# Antibody substitutions against a nuclear transport factor 2 family protein

The target is a nuclear transport factor 2 family protein from an unclassified Actinomadura: MTSPVLTDQNRLLVLEAVSRFGASDIAGFTELLGEDFVSHNPRVAHDPATQSGRQAFADFLSGPGSAHLRDATVAAKHVLADDALVAVHTHVATPQGDLATVDLFRLDAGKIVEHWDVVQPVPEQVLHPHGMF

The starting antibody Fv has heavy (HC) and light (LC) chains, each numbered sequentially: VH: DVQLQESGPSLVKPSQTLSLTCSVTGDSITNEAWSWIRKFPGNRLEYMGYVKYSGVTNYNPSLKSRISITRDTSKNQYYLDLNSVTTEDTATYYCANGLYDYWGQGTLVTVSA VL: DIVLTQSPATLSVTPGNSVSLSCRASQSVLYFLHWYQQKSHESPRLLIKFVLQRESGIPSRFSGSGSGTDFTLSINSVETEDFGMYFCQQINSAHVTFGGGTKLEIK

Here is the predicted structure of the unmutated complex.
């Protein structure tokens, strides 16, 4: 099996995850995570002594502090993948304002096992004609 | 296994409101977005809109002035209202989930005098 | 809106031959392009998601290719149950859009 085949599989898994998230299917999104999934998002509360990382992330996404994300529209602008990582650059349009995000996912054994993100608000005024996407 | 079923009138007069119900079984509508799509004579499909659990909607801009999608989570149903219909609204109407991997059987609605 | 243009509108084929159906997007949808089959009196059936991934139960004679704006559904050795409508769909924008469809019919 060559690196391009694994890269395609990793990309497809994350495309599925992005679509489930965009449809507000949190339970379906969670099925794609490994049980010991770890997110480095600083807003995700997780005590490893009391619950799995998968459950902690599901609780975060289903919780009241994430309603704006569940109600958002999600449009991917760039997707980069290799045999271990997939990065997705996304426009997230929420009722409270738009976000530009990059989410990085690590894949292992057909599951998403690790996650990082950066989040930047899309301001009302951008100082150039190029926009943020 | 998720199943969706459309119900409502098969004939609506011009200028009236077309009202349809989608009944969902096998899963809760609280868990994702739920959509309406229609198929015109001539086989063209058109996305109409969706509703999410919180009641937030997204509508096709071409329908925005006439469409309303609502839900009742206690009945596990969501609804389509399309106002001021004309004969050009004659179509088969489908409900589907937010991933479009589950569809209802469709219901033909004819708009005529 | 992202407009999806499918061609040809109608494709006549003798069973056993292979065909390719085209879908062109007015702007990039990356890999967020799905293909559906709809037979007479049936609901649309998801065949392929994300350009490449066959749904469970879909025969291997169906395959997809492309990225960005140009996409193809290929059917190797068409069978009689394959006749019907085929639609592409993009799901990478503020709202979903569908192509105009290709009717696959017996020659």
């Amino acid at each position: 099996m060559t690196s391009p085949v694994l890269t395609d599989q990793n990309r497809l898994l994350v495309l599925e995850a992005v679509s489930r998230f965009g449809a507000s299917d949190i339970a379906g999104f969670t099925e794609l995570l490994g049980e010991d999934f770890v997110s480095h998002n600083p807003r995700v509360a997780h005590d490893p002594a009391t619950q799995s990382g998968r459950q902690a992330f599901a609780d975060f996404l289903s919780g009241p502090g994430s309603a704006h994300l569940r109600d958002a529209t999600v449009a991917a602008k760039h997707v980069l993948a290799d045999d271990a990582l997939v990065a997705v650059h996304t426009h997230v349009a929420t009722p409270q304002g738009d976000l530009a995000t990059v989410d990085l996912f690590r894949l292992d054994a057909g599951k998403i096992v690790e996650h990082w993100d950066v989040v930047q608000p899309v301001p009302e005024q951008v100082l150039h004609p190029h926009g943020m996407f | 296994d998720v199943q969706l079923q459309e119900s409502g009138p098969s004939l609506v007069k011009p200028s009236q409101t077309l009202s349809l119900t989608c009944s969902v079984t096998g899963d809760s509508i609280t868990n994702e977005a739920w959509s309406w799509i229609r198929k015109f004579p001539g086989n063209r499909l058109e996305y109409m809109g969706y509703v999410k659990y919180s009641g937030v909607t997204n509508y096709n801009p071409s329908l925005k002035s006439r469409i309303s999608i609502t839900r009742d989570t206690s009945k596990n149903q969501y609804y389509l209202d399309l106002n001021s219909v004309t004969t050009e609204d004659t179509a088969t109407y489908y409900c589907a989930n937010g991933l479009y991997d589950y569809w209802g059987q469709g219901t033909l609605v004819t708009v005529s005098a | 809106d992202i407009v999806l243009t499918q061609s040809p509108a109608t494709l006549s084929v003798t069973p056993g031959n292979s065909v390719s159906l085209s879908c062109r997007a007015s702007q990039s949808v990356l890999y967020f392009l799905h293909w559906y089959q709809q037979k007479s009196h049936e609901s649309p059936r998801l065949l392929i998601k994300f350009v490449l991934q066959r749904e469970s139960g879909i025969p291997s004679r169906f395959s997809g290719s492309g990225s960005g704006t140009d996409f193809t559904l290929s059917i190797n050795s068409v069978e009689t149950e394959d006749f019907g409508m085929y639609f592409c769909q993009q799901i990478n924008s503020a709202h979903v859009t569908f192509g105009g469809g290709t009717k696959l019919e017996i020659k």

All structures and binding changes here come from computed predictions of each mutant's interface, not from measurements.

## 1. What do HC E32Q and LC S93A do?

The modelled interface improves, and this mutant becomes the reference. HC Glu32 lies against target Asp25, bringing negative charges together. Neutral Gln32 keeps the contact and probably relieves the repulsion. LC residue 93 only grazes the target as either serine or alanine, though its share of the gain cannot be separated.

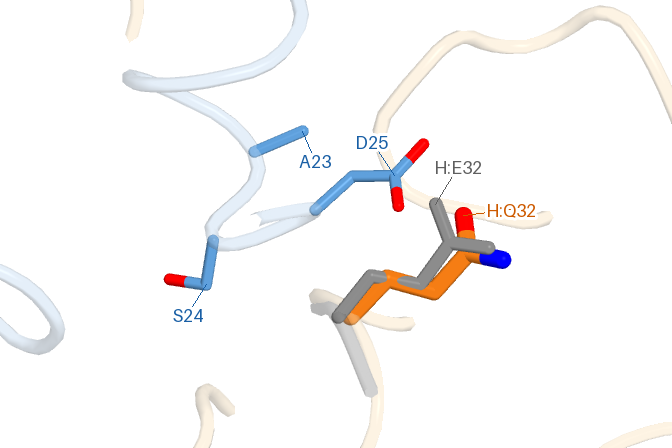
HC E32Q beside target Ala23, Ser24 and Asp25, with the old side chain gray, the new one orange and target residues blue. The close-ups each come from a single predicted structure, whose polar contacts are dashed; the text counts only contacts that most of the models share.

## 2. How do HC G98L and LC L52F fare?

The modelled interface deteriorates sharply. HC Gly98, in CDR-H3, brushes target Ala23, and LC Leu52 brushes target Asp8. Neither larger replacement holds a lasting contact, and the antibody shifts position, which suggests that the added bulk fits poorly at one site or both.

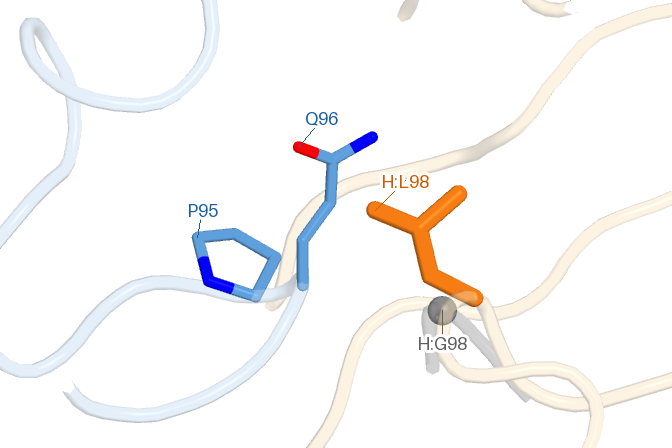
HC G98L with target Pro95 and Gln96, the old binder laid onto the new pose.

## 3. What follows from HC G98D and L99K?

A large deterioration of the modelled interface follows, with no reliable placement of the antibody. In the reference, HC Gly98 and Leu99 lie by target Ala23, with the leucine also covering Ser19 and Arg20. Burying charged groups here could be costly, but there are no dependable new contacts to confirm it.

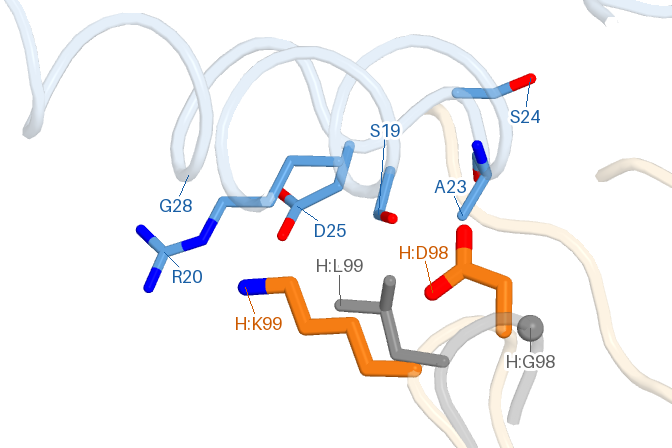
HC L99K and G98D laid onto the earlier pose, near target Ser19, Arg20, Ala23 and Asp25.

## 4. What happens with HC L99Y, LC F50L and LC N92D?

The modelled interface deteriorates. HC Tyr99 gives up target Ser19 but hydrogen-bonds to Asp25, and HC Tyr53 gains contacts with target Arg70 and Asp71. However, LC Leu50 loses the phenylalanine's contact with target Ser19, and LC Asp92 loses the hydrogen bond to the target's Ala76 backbone. Unlike asparagine, aspartate has no side-chain donor. The LC losses may outweigh the HC gains.

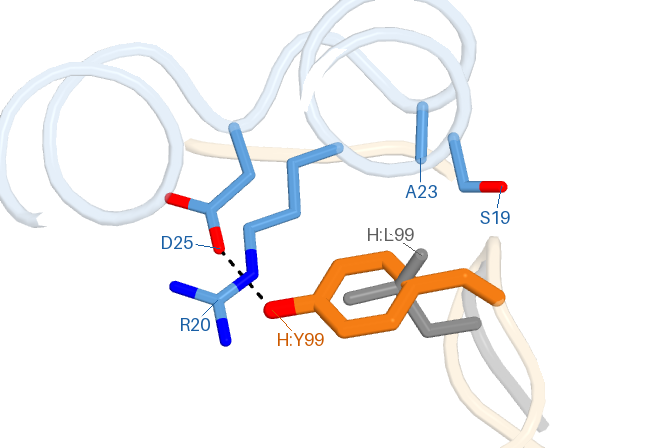
HC L99Y with target Ser19, Arg20, Ala23 and Asp25.

## 5. What does HC L99T do alone?

It improves the modelled interface and is carried forward. Threonine retains target Arg20 while giving up leucine's contacts with Ser19 and Ala23. Elsewhere, HC Lys52 gains hydrogen bonds to target Ser24 and the Arg70 backbone, and LC Leu52 meets target Leu12. A compact, uncharged side chain may let the surrounding loops settle more closely.

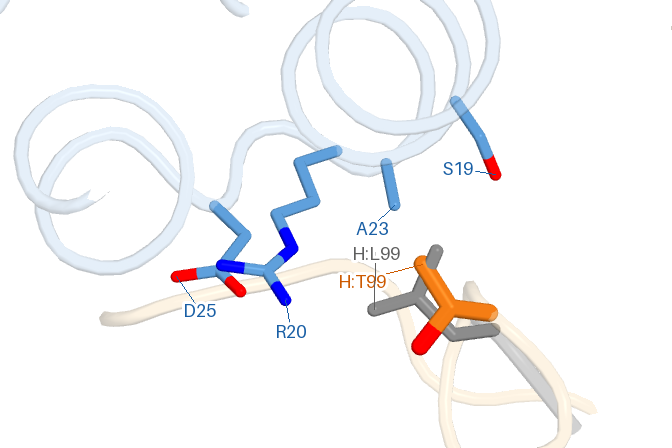
HC L99T with target Ser19, Arg20, Ala23 and Asp25.

## 6. Does HC N31A make a difference?

The modelled interface is essentially unchanged, so the reference keeps Asn31. Both side chains only skim target Ser24, Asp25 and Ile26, suggesting that the amide contributes little at this edge of CDR-H1.

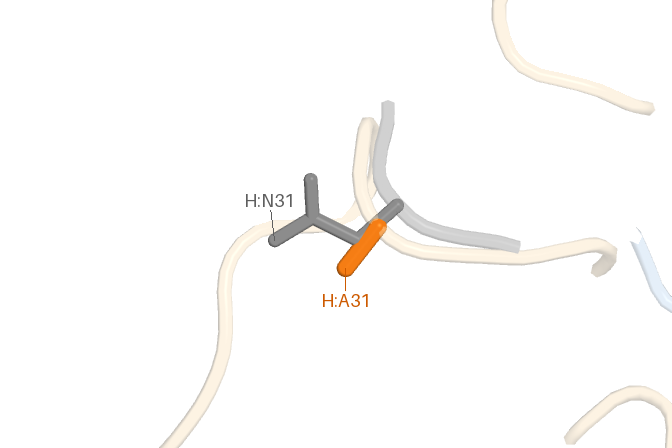
HC N31A, with no target residue close enough to be drawn.

## 7. What comes of LC Y31D, K49E and F50R?

Together they make the modelled interface deteriorate greatly. LC Asp31 loses tyrosine's packing against target Arg11 and Leu15. LC Glu49 turns a salt bridge with target Glu16 into a clash of like charges. LC Arg50 forms its own bridge to Glu16 and a hydrogen bond to the target's Leu12 backbone, but no longer covers Leu15 or Ser19.

The antibody shifts, and HC Gln32, Ala33 and Thr99 lose packing too. The new polar bonds apparently cannot offset the repulsion and the loss of aromatic cover on this helix.

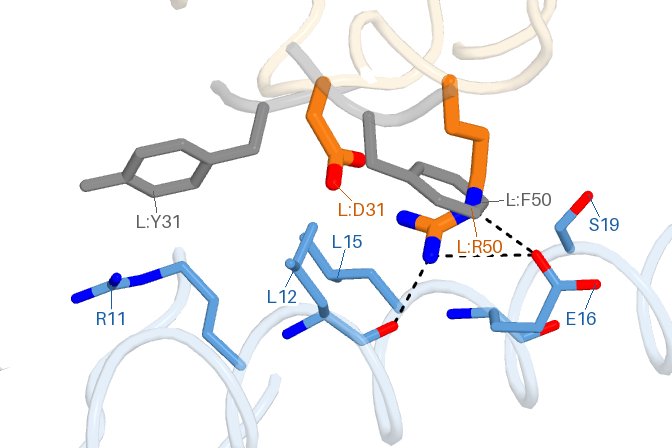
LC F50R and Y31D with target Arg11, Leu12, Leu15, Glu16 and Ser19.

## 8. How do HC K52F, HC S54N and LC L30E turn out?

The modelled interface deteriorates severely, and the complex has no trustworthy arrangement. In the reference, HC Lys52 hydrogen-bonds to target Ser24 and the backbones of Gly22, Arg70 and Ala72, which phenylalanine cannot do. HC Ser54 bonds to target Asp71, while LC Leu30 rests on target Ala76, Lys77 and His78. Losing the lysine's network is a plausible cause, though the other substitutions may also contribute.

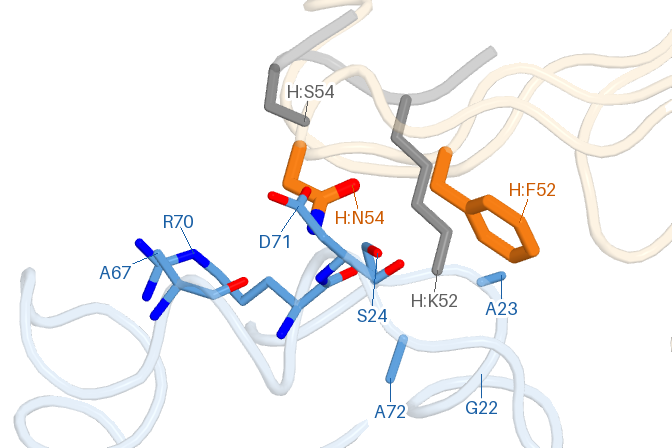
HC K52F and S54N laid onto the earlier pose, near target Gly22, Ser24, Arg70, Asp71 and Ala72.

## 9. What about HC K52R, HC G98V and LC L30I?

Here the modelled interface deteriorates markedly. HC Arg52 keeps the bonds to target Gly22 and Ala72 and lies along Asp71 to Thr73, but loses Ser24 and Arg70. HC Val98 presses against target Ala23, while HC Ala33 loses its packing there. LC Ile30 retains only target Lys77, and contacts with target Val18 and Arg20 vanish elsewhere. Preserving charge or hydrophobicity seems insufficient when shapes change, although no single substitution can be blamed.

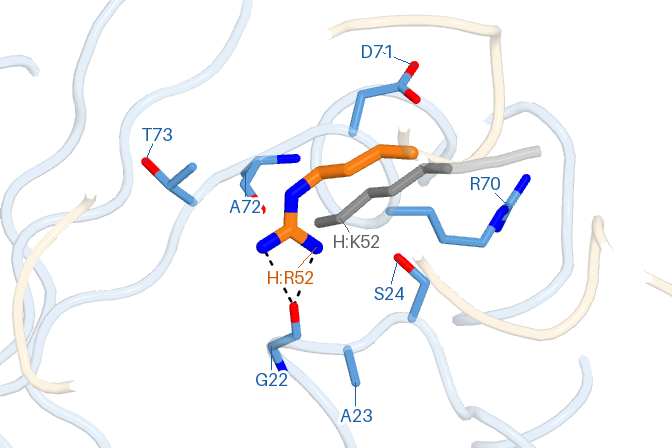
HC K52R with target Gly22, Ser24, Arg70, Asp71, Ala72 and Thr73.

## 10. What is the effect of LC Y31F?

The modelled interface holds about level, and Tyr31 stays. Phenylalanine lies against target Arg11 and Leu15 just as tyrosine does, so the hydroxyl appears dispensable.

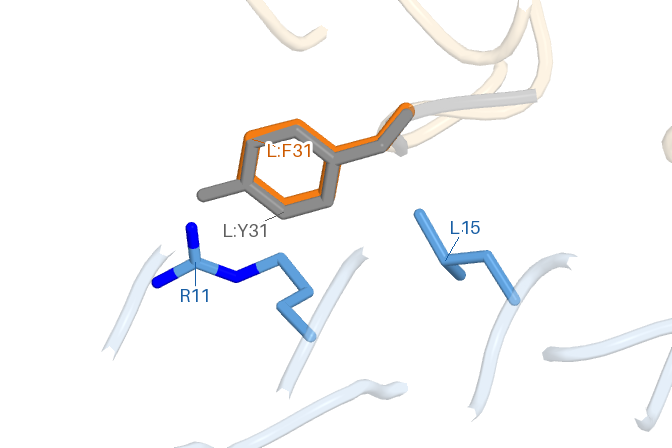
LC Y31F with target Arg11 and Leu15.

## 11. Where do HC Q32W, HC A33T and LC L30Y lead?

They lead to a steep deterioration of the modelled interface, with the antibody's position left uncertain. In the reference, HC Gln32 touches target Asp25, HC Ala33 sits against target Ala23 with a hydrogen bond between their backbones, and LC Leu30 meets the strand at target Ala76 to His78. All the replacements are larger, so crowding is possible but unconfirmed.

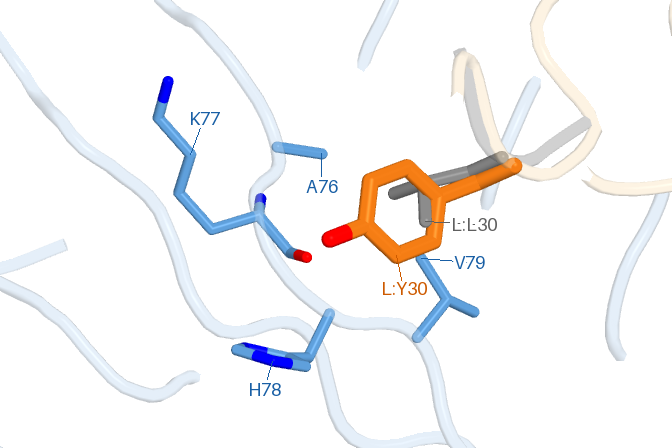
LC L30Y laid onto the earlier pose, near target Ala76, Lys77, His78 and Val79.

## 12. What results from HC V56F, LC L52I and LC E55L?

The modelled interface improves, making this the new reference. HC Val56 reaches only target Asp71, whereas the broad ring of Phe56 also covers Ala72, Thr73 and Pro95. LC Ile52 preserves contact with target Asp8 and Leu12, and LC residue 55 has no stable contact before or after. The wider packing is the likeliest explanation, but V56F is not tested alone.

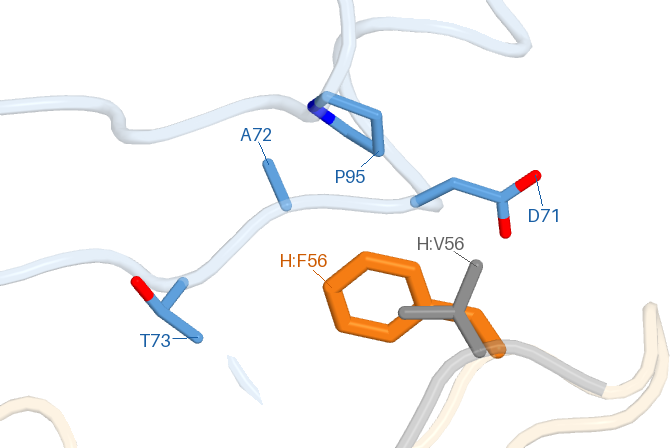
HC V56F with target Asp71, Ala72, Thr73 and Pro95.

## 13. Does LC Y31H change anything?

There is no appreciable change in the modelled interface, and the reference stands. Histidine still meets target Arg11 and Leu15. Since tyrosine, phenylalanine and histidine perform alike, a flat ring may be what matters here.

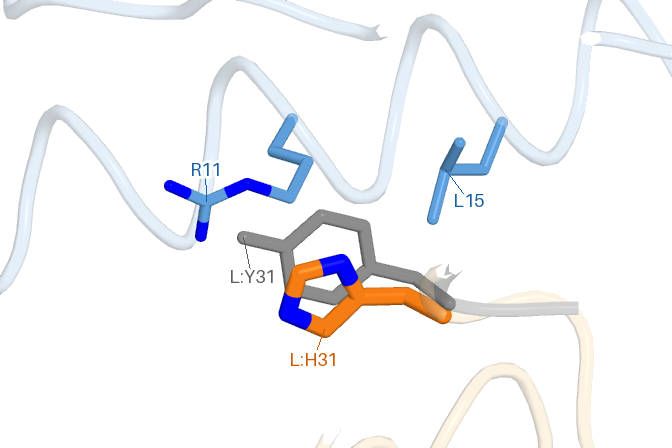
LC Y31H with target Arg11 and Leu15.

## 14. How do LC L30F and A93W compare with the reference?

With this pair, the modelled interface deteriorates. LC Phe30 keeps target Lys77 and His78 but loses Ala76, and LC Trp93 merely grazes Lys77. LC Tyr31 gains target Val79, yet HC Phe56, HC Thr99 and LC Phe32 lose target Thr73, Arg20 and Val18, respectively. The larger rings may disturb the fit across both chains.

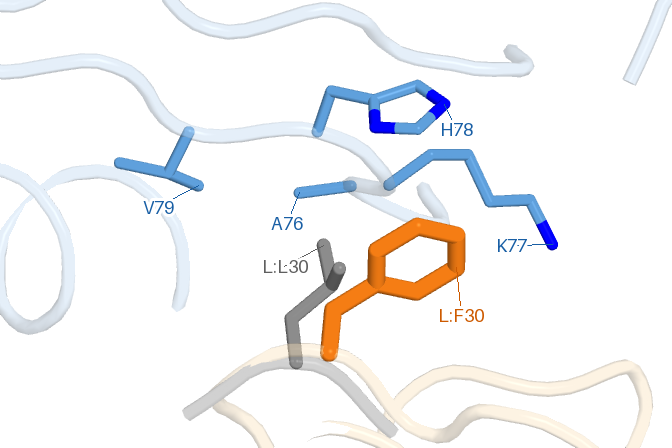
LC L30F with target Ala76, Lys77, His78 and Val79.

## 15. What do HC F56W, HC T99P and LC I52A bring?

The modelled interface deteriorates heavily, and no dependable docking emerges. Tryptophan might overfill HC Phe56's site near target Pro95, proline could distort CDR-H3 beside target Arg20, and alanine has less reach than LC Ile52 toward target Asp8 and Leu12. Without reliable contacts, these remain guesses.

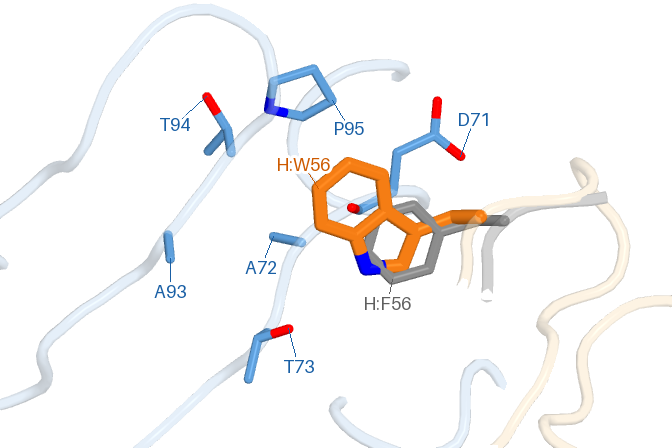
HC F56W laid onto the earlier pose, near target Asp71, Ala72, Thr73 and Pro95.

## Which design comes out best?

Mutant 12 does, with a confidently modelled interface that is greatly improved over the start. It carries HC E32Q, V56F and L99T, and LC L52I, E55L and S93A.

Its sequence is: VH: DVQLQESGPSLVKPSQTLSLTCSVTGDSITNQAWSWIRKFPGNRLEYMGYVKYSGFTNYNPSLKSRISITRDTSKNQYYLDLNSVTTEDTATYYCANGTYDYWGQGTLVTVSA VL: DIVLTQSPATLSVTPGNSVSLSCRASQSVLYFLHWYQQKSHESPRLLIKFVIQRLSGIPSRFSGSGSGTDFTLSINSVETEDFGMYFCQQINAAHVTFGGGTKLEIK

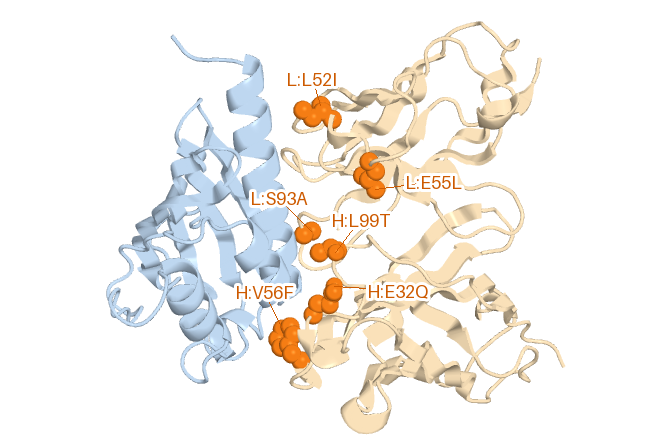
The final complex, with the target pale blue, the binder pale orange and side chains that differ from the start as orange spheres.

## What does this target want from a binder?

On the HC, the predictions favor neutral Gln32 beside target Asp25, small Ala33 against Ala23, and compact Thr99 at Arg20. They favor keeping Lys52's hydrogen bonds, largely to the target backbone, along with Ser54 at target Asp71 and Phe56 spanning Asp71 to Thr73 and Pro95.

On the LC, they favor rings at 31, 32 and 50 around target Leu15, positive Lys49 opposite Glu16, and an aliphatic residue at 52 near Leu12. Leu30 and the hydrogen-bond donor Asn92 hold the target strand at Ala76.

The predictions argue against negative charges facing target Glu16 or Asp25, and against replacing HC Gly98, HC Lys52 or LC Leu30. Every mutant altering those binder residues fares worse, though each also carries other substitutions.